# Mutating a helical minibinder against acyl carrier protein

This site on bacterial acyl carrier protein combines two kinds of chemistry: a nonpolar patch of methionine, leucine and isoleucine side chains, and a scattering of acidic ones. A binder has to cover the patch while leaving the carboxylates in touch with water or polar partners. Every structure and binding effect described here is computed, not measured.

Target sequence: MLRRQQLRRFILENYLFTDEQCALGDDDSFLEREILDSTGIMELILFLEEQYGITVEEQEMTPDNLDSVSRLLDYLQRKQSAIAVGH

Starting binder, 76 residues: GRLRRRKRRILDRAFARAIRIFVYYRRRMARAGGRGAERLFAQYFAELAEAEADRRAPLREARADWLREGGTDDRD

A model of the two together, with the target as the first chain:
Amino acid sequence: MLRRQQLRRFILENYLFTDEQCALGDDDSFLEREILDSTGIMELILFLEEQYGITVEEQEMTPDNLDSVSRLLDYLQRKQSAIAVGH
Amino acid sequence: GRLRRRKRRILDRAFARAIRIFVYYRRRMARAGGRGAERLFAQYFAELAEAEADRRAPLREARADWLREGGTDDRD
């Protein structure tokens, strides 16, 4: 729930320039809607690393993991669950 | 349909290219200092601009081809 709010705020404020929640659906493709360009992809990865204290590995940098709020949430859940199990 | 699959292939290729550029320059900028890092930043943005043009032109062409064939945009 908190991750969803943080991810949506990041996209809405920095790429859609609005706080209107209906401007972004959780399953909307960032690439197909042209919400992120090549610079935006890099900025998203850096945001994830900083905000969530993770390292996004090169093999994890895929549209399956990164191309919508829903995909990001699934990725973060898997990533942080793996870290928690290791501790 | 066919337009959606063609667009997806173009987008996936462009994404992969953007990642290769990012990883390449992030690794090198981490090792560079001062003027080296500044030059690498300039090269990075130049390559990103090229990668973005490579993404947008094929997408416009795919949509234009689809419309010329009597297709409709079924993205929704």
């Amino acid at each position: 729930m908190l991750r969803r709010q943080q991810l949506r705020r990041f996209i809405l404020e920095n790429y859609l320039f609005t706080d209107e929640q209906c401007a972004l659906g959780d399953d909307d493709s960032f690439l197909e809607r042209e919400i992120l360009d090549s610079t935006g992809i890099m900025e998203l990865i850096l945001f994830l690393e900083e905000q969530y204290g993770i390292t996004v590995e090169e093999q994890e940098m895929t549209p399956d993991n990164l191309d919508s709020v829903s995909r990001l949430l699934d990725y973060l859940q898997r990533k942080q669950s793996a870290i928690a199990v290791g501790h | 349909g066919r337009l959606r699959r063609r667009k997806r292939r173009i987008l996936d290729r462009a994404f992969a290219r953007a990642i290769r550029i990012f990883v390449y320059y992030r690794r090198r900028m981490a090792r560079a200092g001062g003027r080296g890092a500044e030059r690498l930043f300039a090269q990075y943005f130049a390559e990103l601009a090229e990668a973005e043009a490579d993404r947008r032109a094929p997408l416009r062409e795919a949509r234009a081809d689809w419309l010329r064939e009597g297709g409709t945009d079924d993205r929704d």

On the binder's first helix, Phe15 sits among target Leu31, Ile41, Met61, Thr62, Pro63 and Leu66, while Phe22 meets target Met42, Ile45, Leu46 and Met61. Binder Arg8 and Arg26 flank these rings with salt bridges. The second helix lays Tyr44, Leu48 and Glu52 along the target stretch from Asp37 to Met42.

Each mutant is built from and compared with the template, meaning the best design so far.

## R8L and R55H

Compared with the template, this pair is predicted to reduce affinity. Binder Arg8 forms salt bridges with target Glu32 and Asp67, whereas Arg55 only grazes target Asp37. The mutant cannot be placed reliably on the target. Losing the bridges is a plausible cause, though the two mutations are not separated. The template stays.

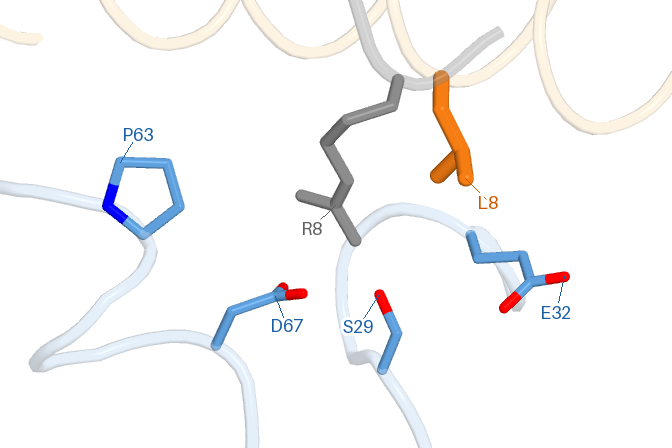
R8L near target Ser29, Glu32, Pro63 and Asp67, with the old side chain gray, the new one orange and target residues blue. Only one of the repeated predictions is pictured each time, with dashes for its possible hydrogen bonds; some don't hold up in repeat predictions, and the text doesn't count them.

## P58L

In the binder's second helix, P58L is predicted to strongly favor binding. Neither residue touches the target steadily, and the mutant even loses packing from binder Phe22 to target Leu46 and from binder Leu48 to target Thr39, so contacts do not explain the gain. Proline cannot donate a backbone hydrogen bond, and leucine may simply make a steadier helix. P58L joins the template.

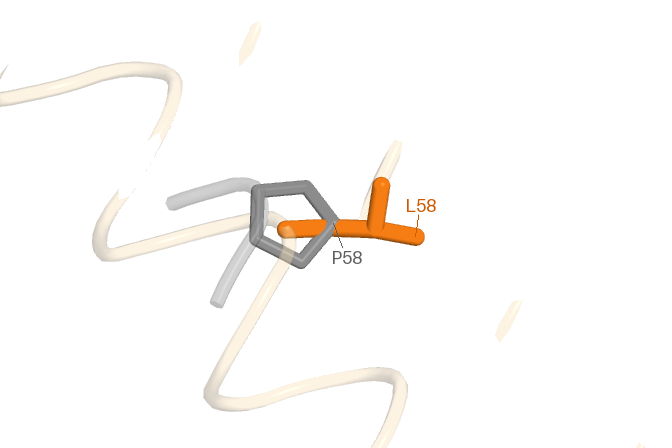
P58L, with no target residue near enough to draw.

## I19T and R26E

Adding these mutations should make binding much weaker. In the template, binder Ile19 rests against target Met61 and binder Arg26 pairs with target Glu49. No dependable complex emerges for the mutant. Threonine offers less nonpolar surface and glutamate would face a like charge, so either could be responsible. Neither is kept.

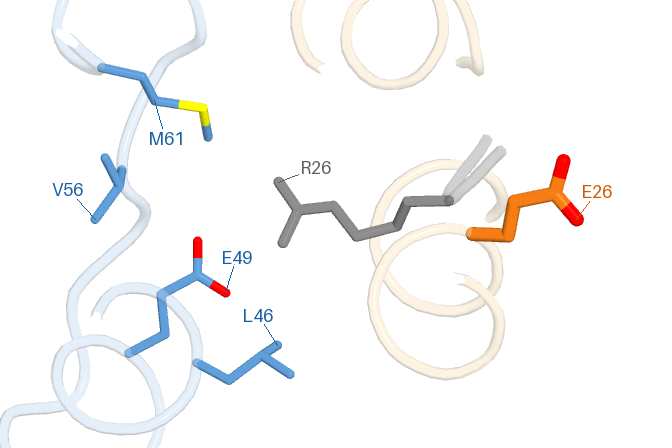
R26E with target Leu46, Glu49, Val56 and Met61.

## D12Q and L48R

Swapped into the template, these changes severely impair modelled binding. Binder Asp12 brushes target Pro63, while Gln12 has no steady partner. Binder Arg48, like the leucine, only skims target Ser38 and Thr39, and also grazes Met42. Binder Leu11 loses its packing against target Glu32. The arginine's charge finds no acidic partner, which may be costly, although D12Q could share the blame. Both are dropped.

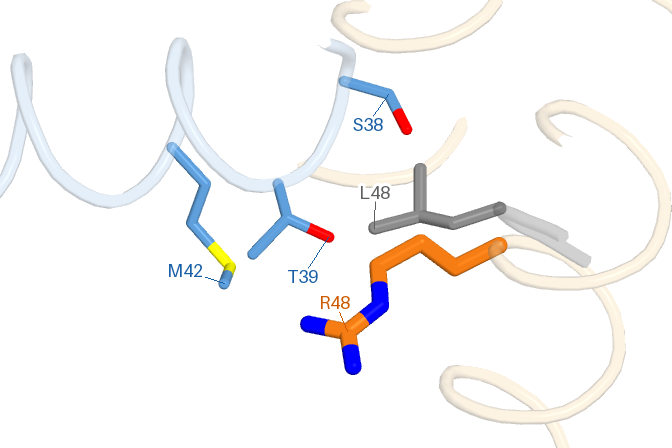
L48R with target Ser38, Thr39 and Met42.

## L11I and E52K

Relative to the template, this pair is predicted to reduce affinity sharply. Binder Leu11 lies against target Leu31 and Glu32, and binder Glu52 hydrogen bonds to target Ser38 beside Asp37. Lysine might seem a natural neighbor for that aspartate, but it cannot accept a hydrogen bond, and isoleucine changes the shape at position 11. With no trustworthy placement of the mutant, both explanations are conjecture. The template is unchanged.

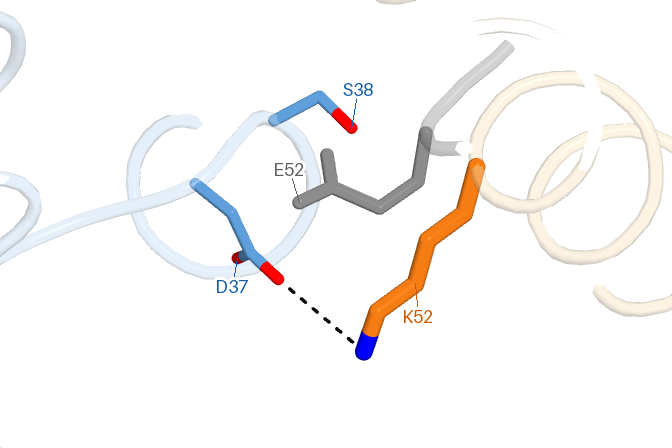
E52K with target Asp37 and Ser38.

## F15W

Within the binding region, F15W favors binding in the prediction. Tryptophan keeps the phenylalanine's contacts with target Leu31, Ile41, Thr62, Pro63 and Leu66, and trades packing against Met61 for a hydrogen bond to its backbone. Binder Arg8 also gains a hydrogen bond to target Ser29. The indole may help by supplying an NH donor along with a broad nonpolar face. F15W is carried forward.

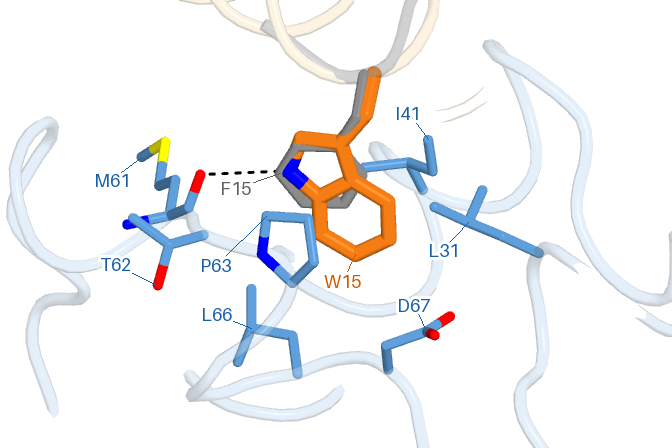
F15W among target Leu31, Ile41, Met61, Thr62, Pro63, Leu66 and Asp67.

## L48F

Adding L48F should make binding weaker. The ring settles against target Ser38, which leucine only brushes, but binder Arg8 loses its hydrogen bond to target Ser29, its packing against Glu32 and its salt bridge to Asp67. In this template, fitting the ring may shift the binder at the expense of distant contacts. Leucine stays.

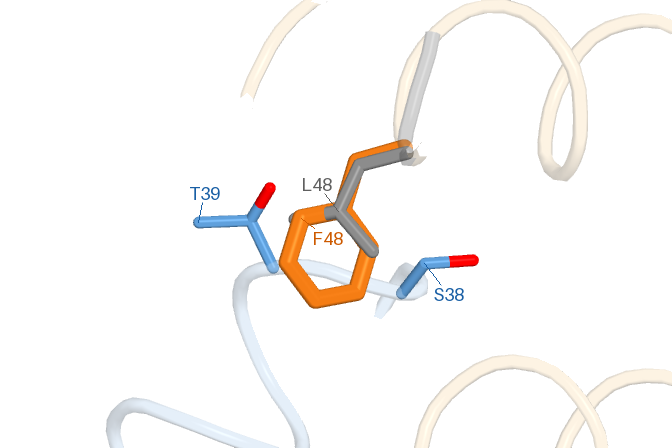
L48F with target Ser38 and Thr39.

## Y44M and F45M

Placed in the template, the two methionines boost predicted binding. Binder Met44 keeps the tyrosine's contact with target Met42, and Met45 lightly reaches target Thr39 and Met42, where Phe45 has no steady contact. Binder Leu48 now also meets target Met42, though Arg8 loses its bond to target Ser29 and Glu52 its packing against target Ser38. Flexible chains may fit better around the target's methionine, but neither mutation can be credited alone. Both enter the template.

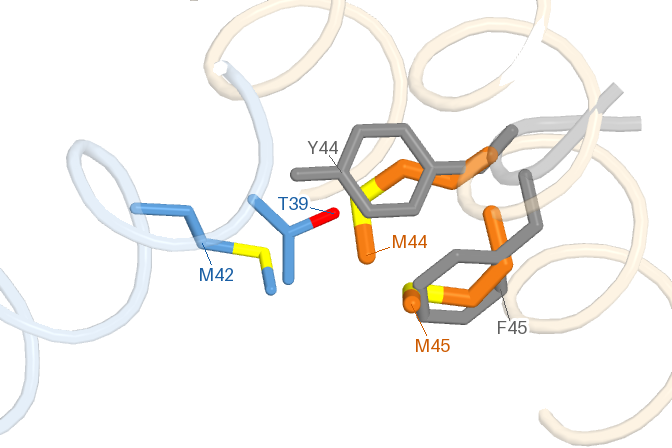
Y44M and F45M with target Thr39 and Met42.

## W15Q and I19M

Against the template, this pair is predicted to lower affinity greatly. Binder Trp15 fills the pocket around target Leu31, Ile41 and Leu66, and binder Ile19 covers target Met61. The mutant has no reliable bound arrangement. Smaller, polar glutamine probably suits that pocket poorly, although I19M may contribute. Neither is retained.

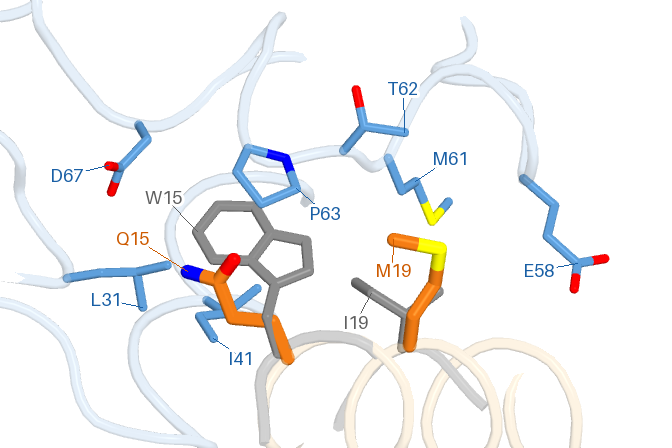
W15Q and I19M laid onto the earlier design's pose, among target Leu31, Ile41, Glu58, Met61 and Pro63.

## W15F

Returning to phenylalanine has a roughly neutral influence on computed binding. The hydrogen bond to the target's Met61 backbone gives way to packing against that residue, and the other pocket contacts persist. Tryptophan's earlier advantage thus appears to depend on context, and its hydrogen bond seems dispensable here. The template keeps Trp15.

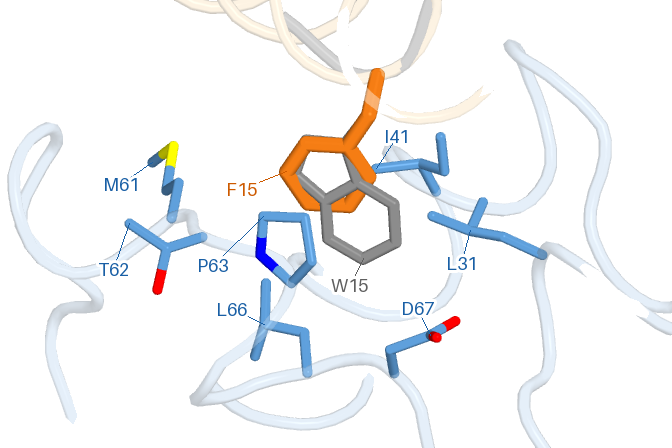
W15F among target Leu31, Ile41, Met61, Thr62, Pro63, Leu66 and Asp67.

## M44I

Introducing M44I should weaken binding. Both side chains lie against target Met42, so the contacts offer no explanation. Isoleucine branches close to the backbone and may be less adaptable within a helix. Binder Met44 remains.

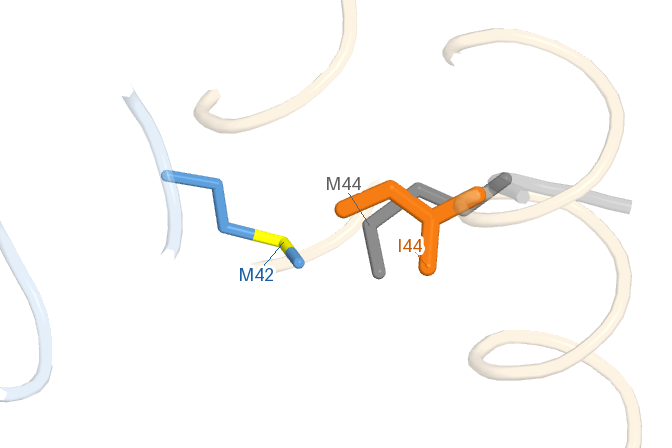
M44I beside target Met42.

## E52A

Swapped into the template, E52A is expected to impair binding. Alanine still touches target Asp37 and removes the like charge beside it, but gives up hydrogen bonds to the backbone and side chain of target Ser38. Salt bridges from binder Arg8 to target Asp67 and from binder Arg55 to target Glu34 also vanish, while binder Met45 gains packing against target Met42. The hydrogen bonds seem worth more than the repulsion costs. The mutation is discarded.

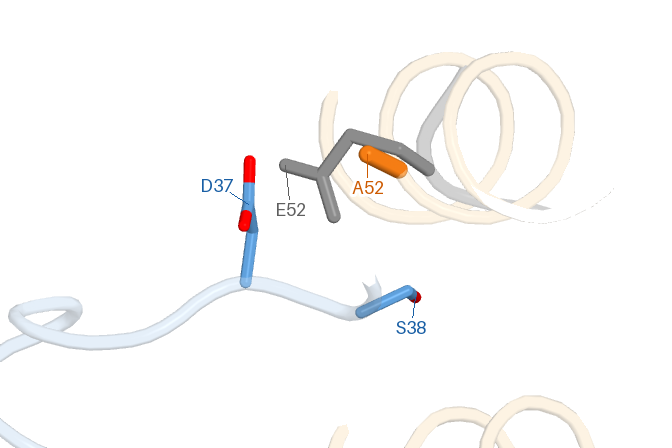
E52A with target Asp37 and Ser38.

## L48K

Compared with the template, L48K is predicted to reduce affinity. Leucine contacts target Ser38 and Met42, and lysine adds Thr39 and hydrogen bonds to Ser38. Binder Trp15 gains contact with target Asp67, but Glu52 loses a hydrogen bond to target Ser38 and Arg8 its packing against target Glu32. Lysine may compete for the serine while paying to shed water from its charge. Leucine is kept.

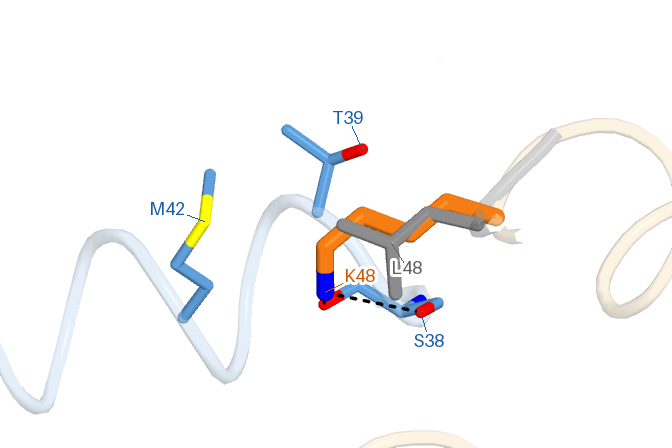
L48K with target Ser38, Thr39 and Met42.

## L48A

At the same position, alanine disfavors modelled binding. It retains contact with target Met42 but no longer reaches Ser38. Binder Trp15, Ile21 and Met45 pick up packing elsewhere, while Arg8 loses its salt bridge to target Asp67. A methyl group probably covers too little of this surface. The template stands.

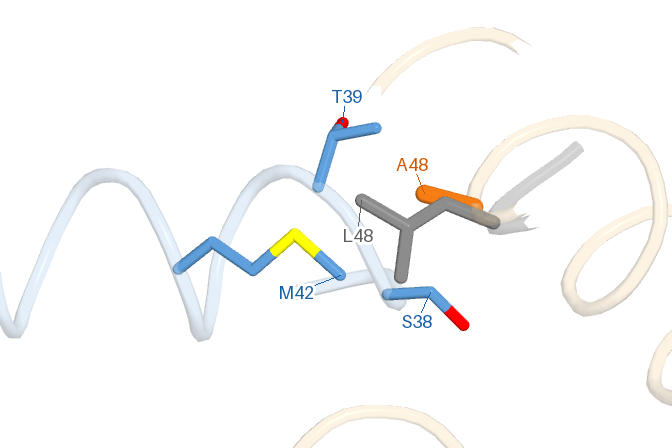
L48A with target Ser38, Thr39 and Met42.

## I19F and E52Y

Adding this pair should make binding far weaker. Rings replace binder Ile19, which touches target Met61, and binder Glu52, which hydrogen bonds to target Ser38. The mutant yields no convincing complex, so crowding at position 19 and loss of the carboxylate at 52 are only possible causes. Both mutations are left behind.

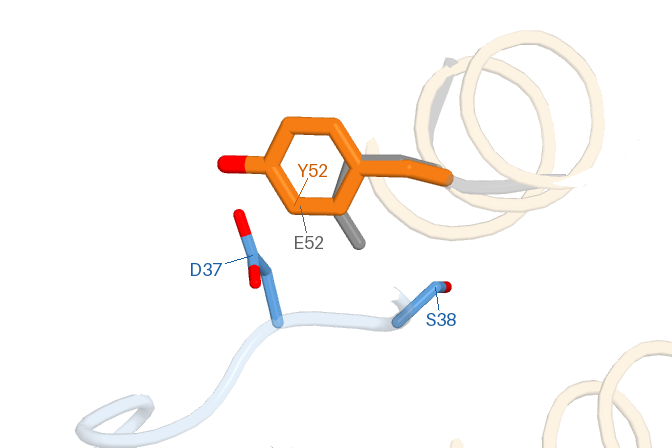
E52Y laid onto the earlier design's pose, beside target Asp37 and Ser38.

## L48F and E52D

Swapped in together, these changes boost predicted binding. Binder Phe48 adds target Thr39 to leucine's contacts with Ser38 and Met42. Binder Asp52 preserves the hydrogen bonds to target Ser38 and packs against it instead of Asp37, whose charge remains close. Binder Trp15 gains packing against target Asp67 and Met45 against target Thr39, while Arg8 loses its packing against target Glu32.

L48F alone is unfavorable in the earlier template, so the shorter aspartate or the binder's new methionines may make room for the ring. E52D could also carry the gain itself. Both mutations are kept.

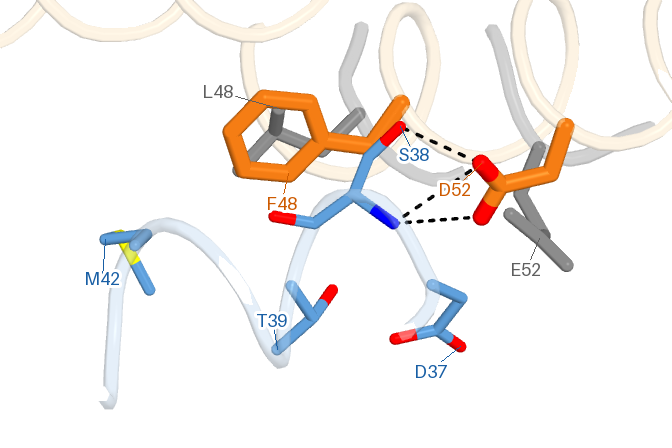
L48F and E52D with target Asp37, Ser38, Thr39 and Met42.

## The resulting design

The best design overall carries F15W, Y44M, F45M, L48F, E52D and P58L. Its interface is modelled with confidence, and it is predicted to bind far better than the start.

Final sequence: GRLRRRKRRILDRAWARAIRIFVYYRRRMARAGGRGAERLFAQMMAEFAEADADRRALLREARADWLREGGTDDRD

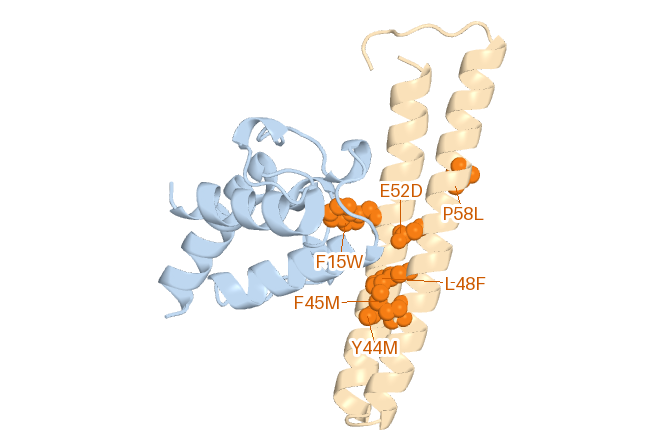
The whole final complex, with the target pale blue, the binder pale orange and side chains that differ from the start as orange spheres.

## What this target wants from a binder

On the binder's first helix, the predictions favor tryptophan or phenylalanine at position 15, supported by nonpolar Leu11, Ala18, Ile19, Phe22 and Val23. Arginines at 8 and 26 pair with the target's acids. Every mutant that replaces Arg8, Leu11, Ile19 or Arg26 fares worse, though always with a second mutation present.

On the second helix, they favor methionines at 44 and 45, near target Met42 and Thr39, and a carboxylate at 52 that hydrogen bonds to target Ser38 despite nearby Asp37. Binder position 48 does best with a sizeable nonpolar side chain: leucine, or phenylalanine when accompanied by Asp52 and the methionines. The predictions argue against a positive charge or alanine at 48, isoleucine at 44, removing the acid at 52, and proline at 58, even though that position makes no steady contact with the target.